# Substitutions in an antibody Fv directed at a VapC ribonuclease

The target is a VapC toxin family PIN domain ribonuclease from Alphaproteobacteria.

Target sequence: MVSAVLDASAVMASLNREPGYEQVDKIVGDACISSVNLAEVVTKLTSGGITPPVIEAMLAPLSLIVESFDTQRAMATGLLTAKTSKAGLSLGDRACLSLAAELGLQAFTSDKAWAKVDAGANVVVIR

Starting Fv, numbered sequentially along its heavy (H:) and light (L:) chains: VH: EVQLVQSGAEVKKPGSSVKVSCKASGGTFRLYLESWVRQAPGQGLEWMGGILTKFGDANYAQKFQGRVTITADESTSTAYMELSSLRSEDTAVYYCARFPLLEDQGPGSWGQGTLVTVSS VL: NFMLTQPHSVSESPGKTVTISCTRSSGGIGETFVYWYQQRPGSAPTTVIYRNDERPSGVPDRFSGSIDSSSNSASLTISGLKTEDEADYYCQSRPPGSRHPVFGGGTKLTVL

Structure prediction before any mutation:
């Protein structure tokens, strides 16, 4: 049963054991991620020179459920702009928050700015 | 912070090989490039290659391709660099170093260096 | 790729400020992070600046880093120079999507 939604920074913390990763590791086996945030994770790894087979080997053990970014989710993401733009949240941040609100789940992030918004989802800032 | 401790100095004859170890302790980060950098007397820093230890995924500078092998033993947190067919111009201090690959990573670390002297 | 060019040597008096440049030959200096290493004689390099302008714990705030896209360069600035700052300084970067670090040739700082 899925119990949390992870943004890209939370997944990166688990993969790289950044401060706060312990909180993510406790729930990552029961977590989901928007396909937008997965693309961000893959972008960061690729920028670091990590090849596709290694990226797959890194992600597979996390067993993340990938949630598609369909038309309804795209609309919900865009509609969060007014509640999130002052805090500087990106498209990917809104994709994560809107998914968490849709599913009634907590959103995990390392970005403290998320604690300043009311996007309809409970936020766990991991560090 | 991660501490990197290397094996001791070596004196080698031309044509032989050398294997230098680098043991990591402390720190929690997974995704550093475990690299080897050498510095000949009075010269600058020269990257030889590196490995993502958990994945066994090594790559090498073109200059050293075919002569250098970098391996790792995750159970002991130790990386190894072996340089074969040694020549006098391979006399240098050999450093292991952790270089960050990702924008969220910290500064990385350097080992203390291992002097390898190649002489007849 | 590219080369990173540093002045061969710089010198300055105690208490003064010195800036060491690191110019990238092709592509943009801002494509990836720039790192700076200090190497005192007989010692291993240590990091004094990472991610363009951040200091590791224990590095005095008189060390600062910056990048400048118009000159396609990075700079290490050391204010309030002390004799202990006498060392070789190397910049380092890498091409995007590559693990291969590129080092500058190094700059010998003399504090007179």
């Amino acid at each position: 049963m899925v119990s949390a939604v992870l943004d890209a920074s939370a997944v990166m913390a688990s993969l790289n054991r950044e401060p706060g990763y312990e909180q993510v590791d406790k729930i990552v086996g029961d977590a989901c991620i928007s396909s937008v945030n997965l693309a961000e994770v893959v972008t960061k790894l690729t920028s670091g020179g990590i090849t596709p087979p290694v990226i797959e080997a890194m992600l597979a053990p996390l067993s993340l459920i990938v949630e598609s970014f369909d038309t309804q989710r795209a609309m919900a993401t865009g509609l969060l702009t007014a509640k999130t733009s002052k805090a500087g949240l990106s498209l990917g941040d809104r994709a994560c928050l809107s998914l968490a609100a849709e599913l009634g789940l907590q959103a995990f992030t390392s970005d403290k700015a998320w604690a300043k918004v009311d996007a309809g989802a409970n936020v766990v800032v991991i560090r | 912070e991660v501490q990197l401790v290397q094996s001791g100095a070596e004196v080698k004859k031309p044509g032989s090989s050398v294997k230098v170890s680098c043991k990591a302790s402390g720190g929690t980060f997974r995704l550093y490039l475990e690299s080897w950098v050498r510095q000949a007397p009075g010269q600058g820093l020269e990257w030889m290659g590196g490995i993502l230890t958990k994945f066994g995924d090594a790559n090498y500078a073109q200059k050293f391709q075919g002569r250098v092998t970098i391996t790792a033993d995750e159970s002991t947190s130790t990386a190894y660099m072996e340089l074969s067919s040694l020549r006098s111009e391979d006399t240098a201090v050999y450093y292991c170093a952790r270089f960050p690959l990702l924008e969220d990573q910290g500064p990385g670390s350097w080992g203390q260096g291992t002097l390898v002297t190649v002489s007849s | 790729n590219f080369m990173l060019t540093q002045p061969h040597s710089v010198s300055e008096s105690p208490g003064k400020t010195v800036t060491i440049s690191c110019t990238r030959s092709s592509g943009g200096i801002g494509e990836t992070f720039v790192y700076w290493y200090q190497q005192r004689p007989g010692s291993a390099p240590t990091t004094v600046i990472y991610r363009n302008d951040e200091r590791p714990s224990g590095v005095p705030d008189r060390f600062s880093g910056s990048i400048d896209s118009s000159s396609n360069s990075a700079s290490l600035t050391i204010s309030g120079l002390k004799t202990e700052d006498e060392a070789d300084y190397y910049c380092q970067s890498r091409p995007p999507g590559s693990r291969h670090p590129v080092f500058g040739g190094g700059t010998k700082l003399t504090v007179l």

Every structure and binding outcome here is computed, and none has been measured.

## Design 1: H:Phe29→Tyr and L:Gly97→Asn

With H:Phe29→Tyr and L:Gly97→Asn, predicted affinity goes up. The tyrosine, in CDR-H1, lies against target Arg17, Glu18 and Pro19 just as the phenylalanine does. The asparagine, in CDR-L3, keeps the main-chain hydrogen bond to target Ser47. A hydroxyl may suit the ring's charged surroundings, but the unchanged contacts do not explain the gain. Both substitutions go forward in the running best.

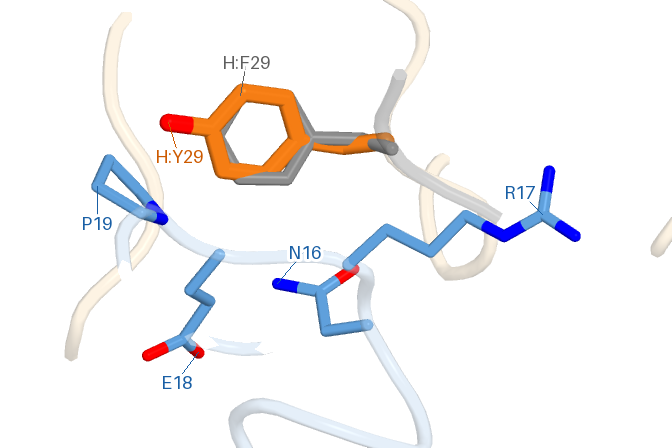
H:Phe29→Tyr beside target Arg17, Glu18 and Pro19, with the old side chain gray, the new one orange and the target residues blue. The close-ups each come from a single predicted structure, whose polar contacts are dashed; the discussion ignores those that don't recur across predictions.

## Design 2: H:Leu102→Glu, L:Asn97→Ser and L:Ser98→Asp

When you put H:Leu102→Glu, L:Asn97→Ser and L:Ser98→Asp into the binder, predicted affinity falls. H:Leu102, in CDR-H3, rests on target Leu45. Glutamate trades that contact for a salt bridge to target Lys44, but also comes near the like charge of Glu18, probably a poor exchange. L:Ser97 loses the bond to target Ser47, while L:98 stays peripheral. CDR-H1 also loses some packing on target Leu15 and Arg17. None of this is kept.

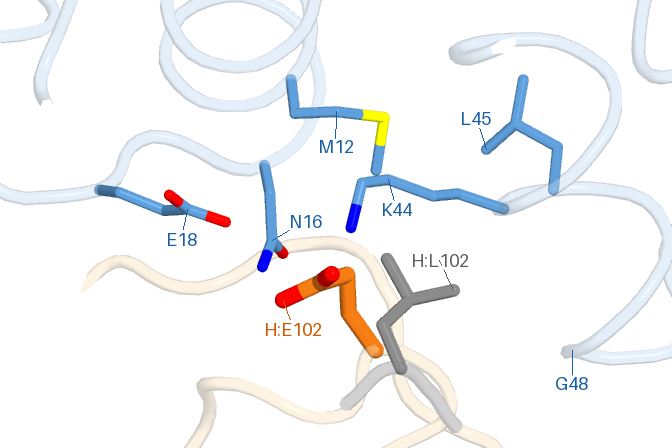
H:Leu102→Glu among target Glu18, Lys44 and Leu45.

## Design 3: H:Leu31→Gly, H:Asp57→Gly and L:Arg94→Tyr

The predicted affinity with H:Leu31→Gly, H:Asp57→Gly and L:Arg94→Tyr trails that of the running best by a wide margin. H:Leu31 normally sits against target Leu15, Asn16 and Met58, H:Asp57 touches Val54, and L:Arg94 hydrogen-bonds to the Ser47 backbone. The variant cannot be placed reliably, so its contacts are unknown. Two glycines would remove packing surface and could loosen their loops.

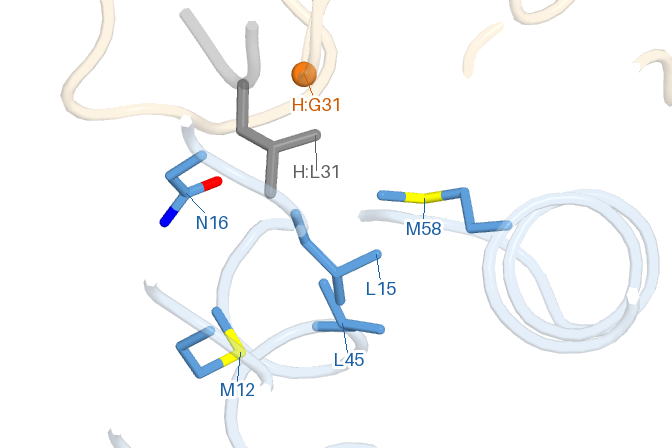
H:Leu31→Gly with target Leu15, Asn16 and Met58.

## Design 4: H:Phe55→Lys and L:Arg94→Ser

Against the target, the form with H:Phe55→Lys and L:Arg94→Ser is predicted to perform far worse than the running best. No dependable complex emerges. H:Phe55, in CDR-H2, covers target Val54 and Met58, a greasy patch that probably accepts a charge poorly. Serine is also likely too short to reproduce the arginine's bond to target Ser47.

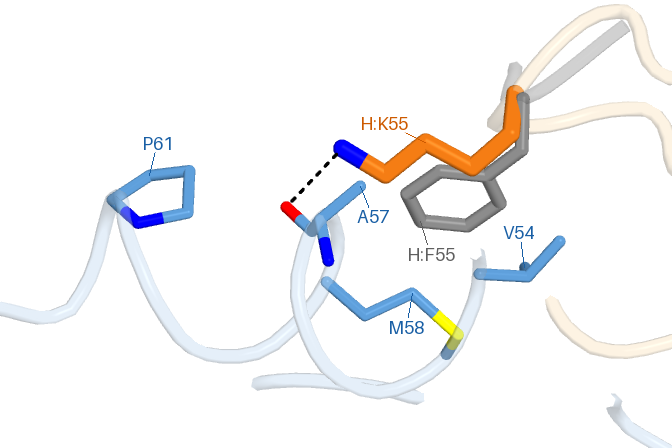
H:Phe55→Lys with target Val54, Ala57 and Met58.

## Design 5: H:Asp57→Lys, H:Leu102→Tyr and L:Ser98→Asn

For H:Asp57→Lys, H:Leu102→Tyr and L:Ser98→Asn, the predicted call is much weaker binding. The set reverses a charge beside target Val54, brings a hydroxyl-bearing ring to the position facing Leu45, and alters a residue that only grazes the target. The resulting pose is too uncertain to show which change matters.

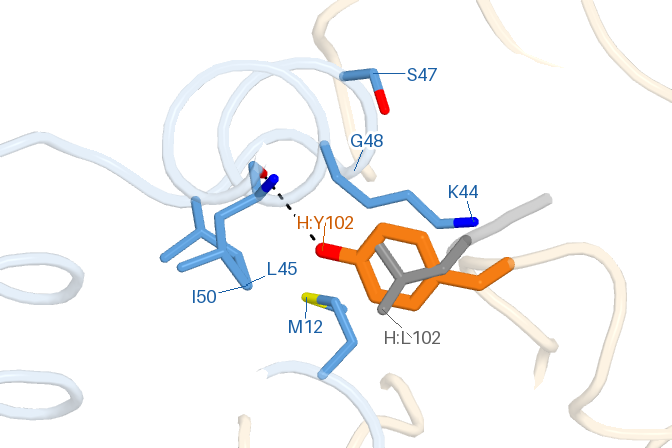
H:Leu102→Tyr with target Met12, Lys44 and Leu45.

## Design 6: H:Asp57→Val and H:Leu102→Lys

Here the substitutions are H:Asp57→Val and H:Leu102→Lys, and modelled binding is greatly diminished. Again there is no trustworthy pose. Valine looks chemically reasonable beside target Val54, though the aspartate may help shape its own loop. Lysine replaces a hydrophobic partner of target Leu45 with a positive charge near Lys44, which could be costly on both counts.

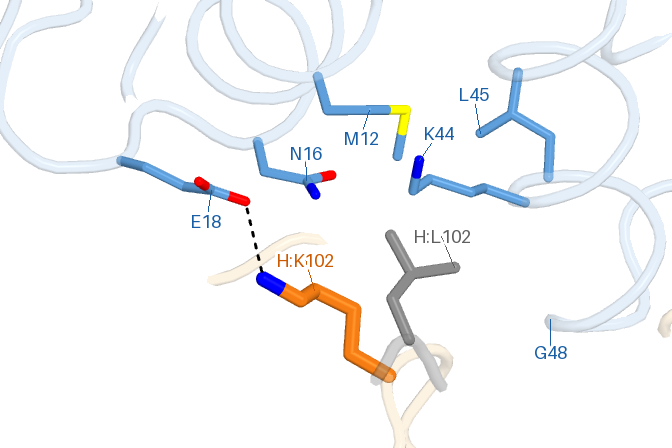
H:Leu102→Lys with target Met12, Glu18, Lys44 and Leu45.

## Design 7: H:Leu52→Ile and H:Leu102→Phe

With H:Leu52→Ile and H:Leu102→Phe, predicted affinity is essentially flat. Isoleucine settles against target Ile50, which H:Leu52 only brushes. Phenylalanine extends the contact with target Leu45 to Met12, Lys44 and Gly48, and H:Asp104 gains a salt bridge to that lysine. Meanwhile H:Leu31 leaves target Met58, and H:Gln105 loses its hydrogen bond to Asn16. Gains and losses may cancel, and design 1 remains the running best.

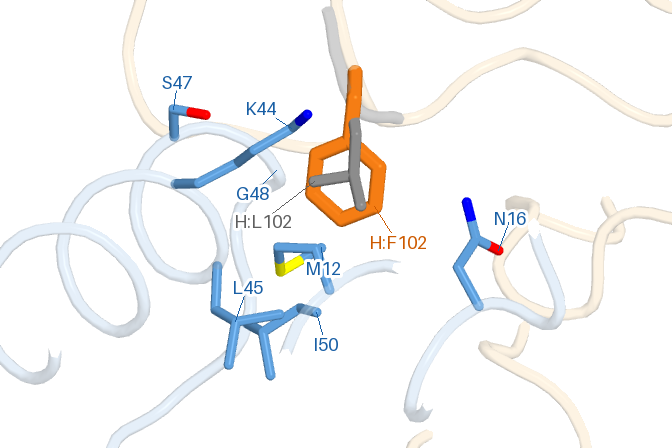
H:Leu102→Phe among target Met12, Lys44, Leu45 and Gly48.

## Design 8: H:Arg30→Tyr, H:Leu31→Arg and H:Gln105→Asn

Put in H:Arg30→Tyr, H:Leu31→Arg and H:Gln105→Asn, and computed affinity falls. Replacing H:Arg30 removes a positive charge near target Arg17, but H:Arg31 brings one back and gives up the leucine's packing. The hydrogen bonds from all three positions to target Asn16 disappear, and H:Tyr29 comes off the Arg17–Pro19 loop. CDR-H1 seems to lose its seat.

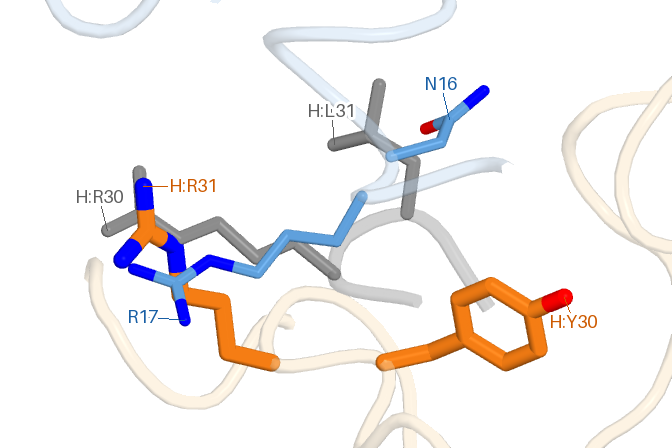
H:Leu31→Arg and H:Arg30→Tyr near target Asn16 and Arg17, with the old binder laid onto the new pose.

## Design 9: H:Arg30→Leu, H:Asp57→Tyr and L:Asn97→His

The affinity expected from H:Arg30→Leu, H:Asp57→Tyr and L:Asn97→His falls far short of the running best. Locally, little looks amiss. H:Leu30 keeps the main-chain bond to target Asn16, H:Tyr57 still meets Val54, and L:His97 bonds to the backbone of Thr46 instead of Ser47. Elsewhere, H:Phe55 loses target Val54, H:Gln105 loses its bond to Asn16, and H:Lys54 approaches the like-charged Arg17. The new tyrosine may crowd H:Phe55, but the contacts only partly explain so large a drop.

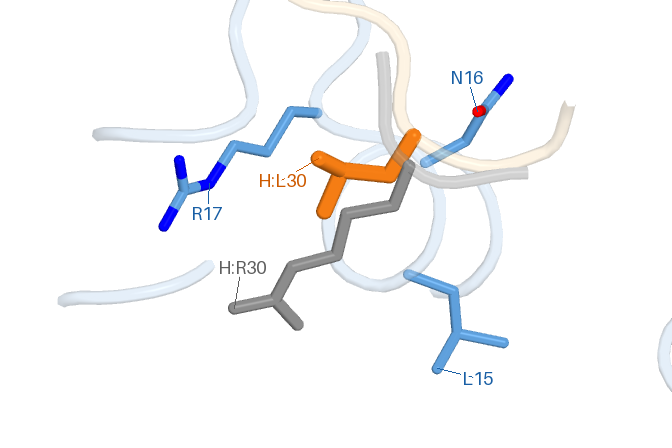
H:Arg30→Leu beside target Leu15, Asn16 and Arg17.

## Design 10: H:Leu52→Trp and H:Phe55→Trp

The form carrying H:Leu52→Trp and H:Phe55→Trp performs worse than the running best in the prediction. Both indoles find partners: H:Trp52 lies on target Ile50, and H:Trp55 adds Ala57 to Val54 and Met58. However, H:Tyr29 loses target Arg17. Extra bulk in CDR-H2 may disturb the fit of the neighbouring loop.

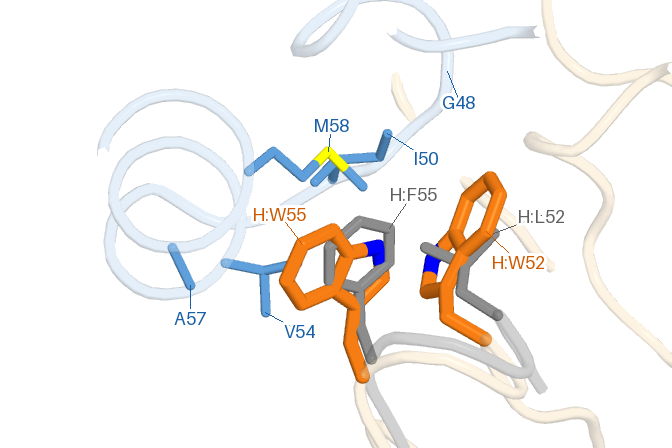
H:Phe55→Trp and H:Leu52→Trp with target Ile50, Val54, Ala57 and Met58.

## Design 11: H:Leu31→Ser, L:Arg94→Tyr and L:Arg99→Gln

For H:Leu31→Ser, L:Arg94→Tyr and L:Arg99→Gln, the prediction is sharply reduced binding. Serine replaces the leucine's packing with a hydrogen bond to the target Leu15 backbone, and L:Tyr94 finds no stable partner in place of Ser47. L:Gln99 keeps the bond to target Gly49 and adds Thr51 and Val54.

The whole binder shifts, gaining polar contacts to target Ser14 and Arg17, while H:Tyr29 leaves Glu18 and Pro19 and H:Arg30 loses its bond to Asn16. The new polar contacts apparently cannot replace the original anchoring.

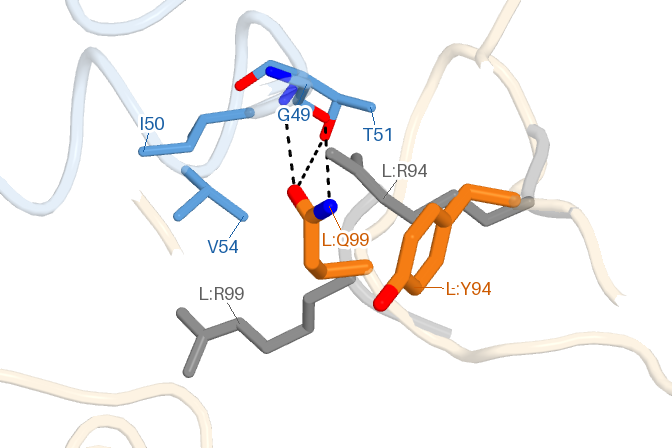
L:Arg99→Gln and L:Arg94→Tyr with target Gly49, Thr51 and Val54, the old binder superposed on the new pose.

## Design 12: H:Leu52→Pro and L:Arg99→Lys

Here we have H:Leu52→Pro and L:Arg99→Lys, and predicted binding is severely diminished. The complex is too uncertain to read. H:Leu52 hardly reaches target Ile50, so any harm from proline may come through the CDR-H2 backbone. Lysine keeps the charge of L:Arg99 but may not reproduce its hydrogen bond to target Gly49.

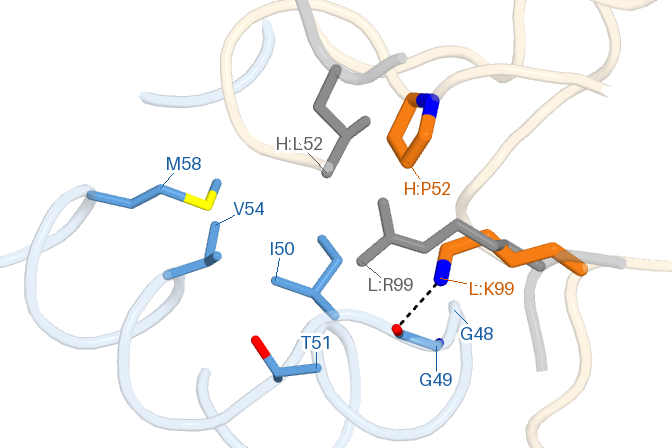
L:Arg99→Lys and H:Leu52→Pro with target Gly49, Ile50 and Val54.

## Design 13: H:Leu52→Met and H:Leu101→Ile

With H:Leu52→Met and H:Leu101→Ile, computed affinity stays about level. Methionine skims target Ile50 much as leucine does. H:Ile101 turns a glancing contact with target Gly48 into packing on both Gly48 and Ile50. Perhaps offsetting this, H:Leu31 loses target Met58 and L:Arg99 its bond to Gly49. Neither substitution is carried forward.

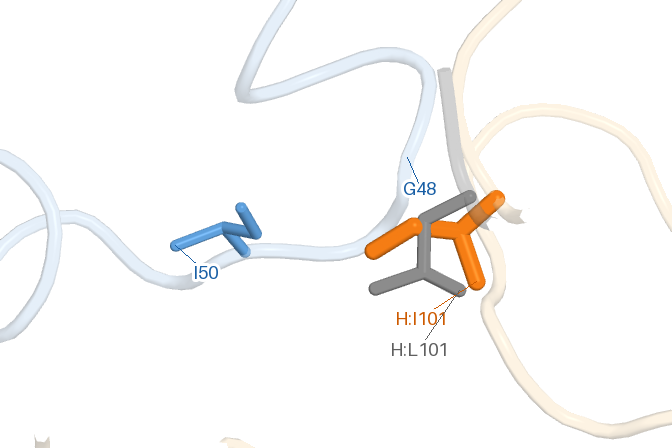
H:Leu101→Ile beside target Gly48 and Ile50.

## Design 14: H:Tyr29→Met, H:Leu31→Phe and H:Leu52→Trp

When H:Tyr29→Met, H:Leu31→Phe and H:Leu52→Trp go into the binder, predicted affinity falls steeply. H:Phe31 keeps the leucine's contacts and adds target Leu45, H:Trp52 spans Ile50, Val54 and Met58, and H:Asp104 pairs with Lys44. But H:Met29 leaves the target's Arg17–Pro19 loop for Asn16, H:Asp57 loses Val54, and H:Gln105 loses its hydrogen bond. The missing ring at H:29, or crowding by the new aromatics, may outweigh the added packing.

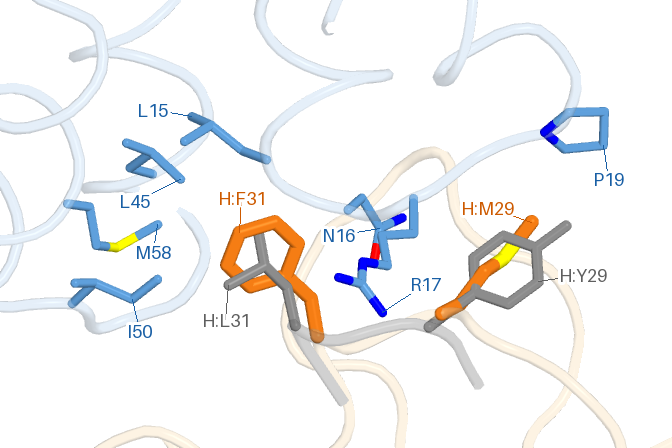
H:Leu31→Phe and H:Tyr29→Met with target Asn16, Arg17, Pro19, Leu45 and Met58.

## Design 15: H:Arg30→Asp, H:Phe55→Tyr and H:Leu102→Phe

The predicted affinity conferred by H:Arg30→Asp, H:Phe55→Tyr and H:Leu102→Phe exceeds that of the running best. H:Asp30 rests against target Asn16, giving up the main-chain bond and the Arg17 packing but removing a like-charge pairing. H:Tyr55 keeps target Met58 and releases Val54. H:Phe102 again reaches target Met12, Lys44, Leu45 and Gly48, with H:Asp104 bridging to Lys44. The hydrogen bonds from H:Gln105 and L:Arg99 are lost.

The same phenylalanine brings no net gain in design 7, and designs 8 and 9 remove H:Arg30 yet fare worse. Charge relief and fuller packing may work together here, but no substitution can be credited alone. All three join the running best.

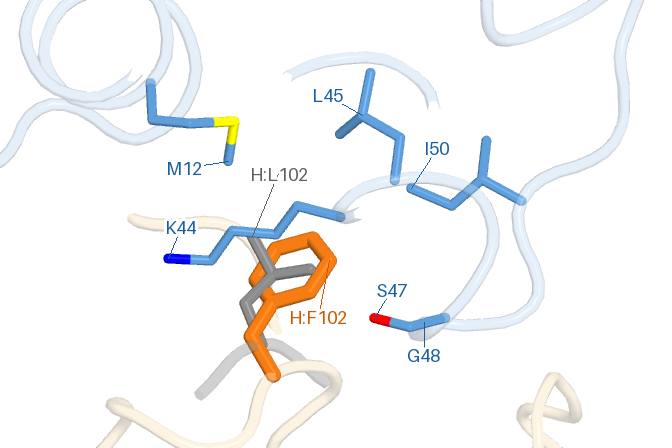
H:Leu102→Phe with target Met12, Lys44, Leu45 and Gly48.

## Design 16: H:Tyr29→Asn, H:Tyr55→His and L:Asn97→Gly

Against the target, the form with H:Tyr29→Asn, H:Tyr55→His and L:Asn97→Gly is predicted to do worse than the running best. H:Asn29 scarcely reaches target Arg17, on which the tyrosine rests. H:His55 contacts target Val54 as well as Met58, and L:97 is marginal before and after. Losing the ring at H:29 is the most visible candidate for the decline. The set is not kept.

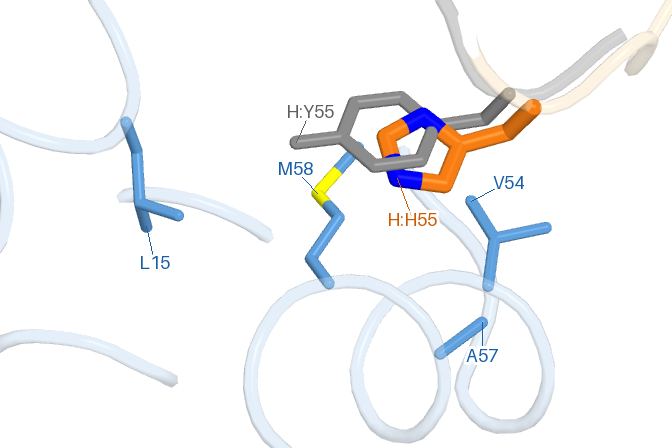
H:Tyr55→His with target Val54, Ala57 and Met58.

## The best design and what the target wants

Design 15 is the best overall, with predicted binding far better than the start. It carries H:Phe29→Tyr, H:Arg30→Asp, H:Phe55→Tyr, H:Leu102→Phe and L:Gly97→Asn.

Its sequence: VH: EVQLVQSGAEVKKPGSSVKVSCKASGGTYDLYLESWVRQAPGQGLEWMGGILTKYGDANYAQKFQGRVTITADESTSTAYMELSSLRSEDTAVYYCARFPLFEDQGPGSWGQGTLVTVSS VL: NFMLTQPHSVSESPGKTVTISCTRSSGGIGETFVYWYQQRPGSAPTTVIYRNDERPSGVPDRFSGSIDSSSNSASLTISGLKTEDEADYYCQSRPPNSRHPVFGGGTKLTVL

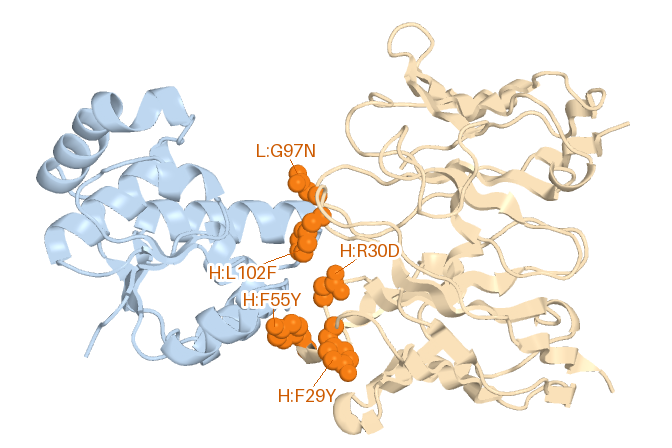
The whole final complex, with the target pale blue, the binder pale orange and side chains that differ from the start as orange spheres.

The heavy chain carries this confidently modelled interface. Because every design changes several residues, the preferences at single positions are inferences.

Along target Leu15–Pro19, the predictions favor an aromatic ring at H:29, aspartate rather than arginine at H:30, and leucine at H:31, which links target Leu15 and Asn16 to Met58. At target Met12, Lys44, Leu45 and Gly48, they favor a hydrophobic phenylalanine or leucine at H:102, with H:Asp104 supplying the counter-charge to the lysine. Toward target Ile50 and Met58, they favor medium-sized hydrophobic residues at H:52 and H:101, and tyrosine or phenylalanine at H:55.

They also favor keeping H:Asp57 and L:Arg94. Every design replacing either does far worse, although the arginine makes no clear contact in the final complex.

The predictions argue against charge at H:102, lysine at H:55, tiny or polar residues at H:31, and proline or tryptophan at H:52. Added contacts alone are a poor guide, since designs that gain them while CDR-H1 loosens its hold on the target's Arg17–Pro19 loop are often predicted to bind more weakly.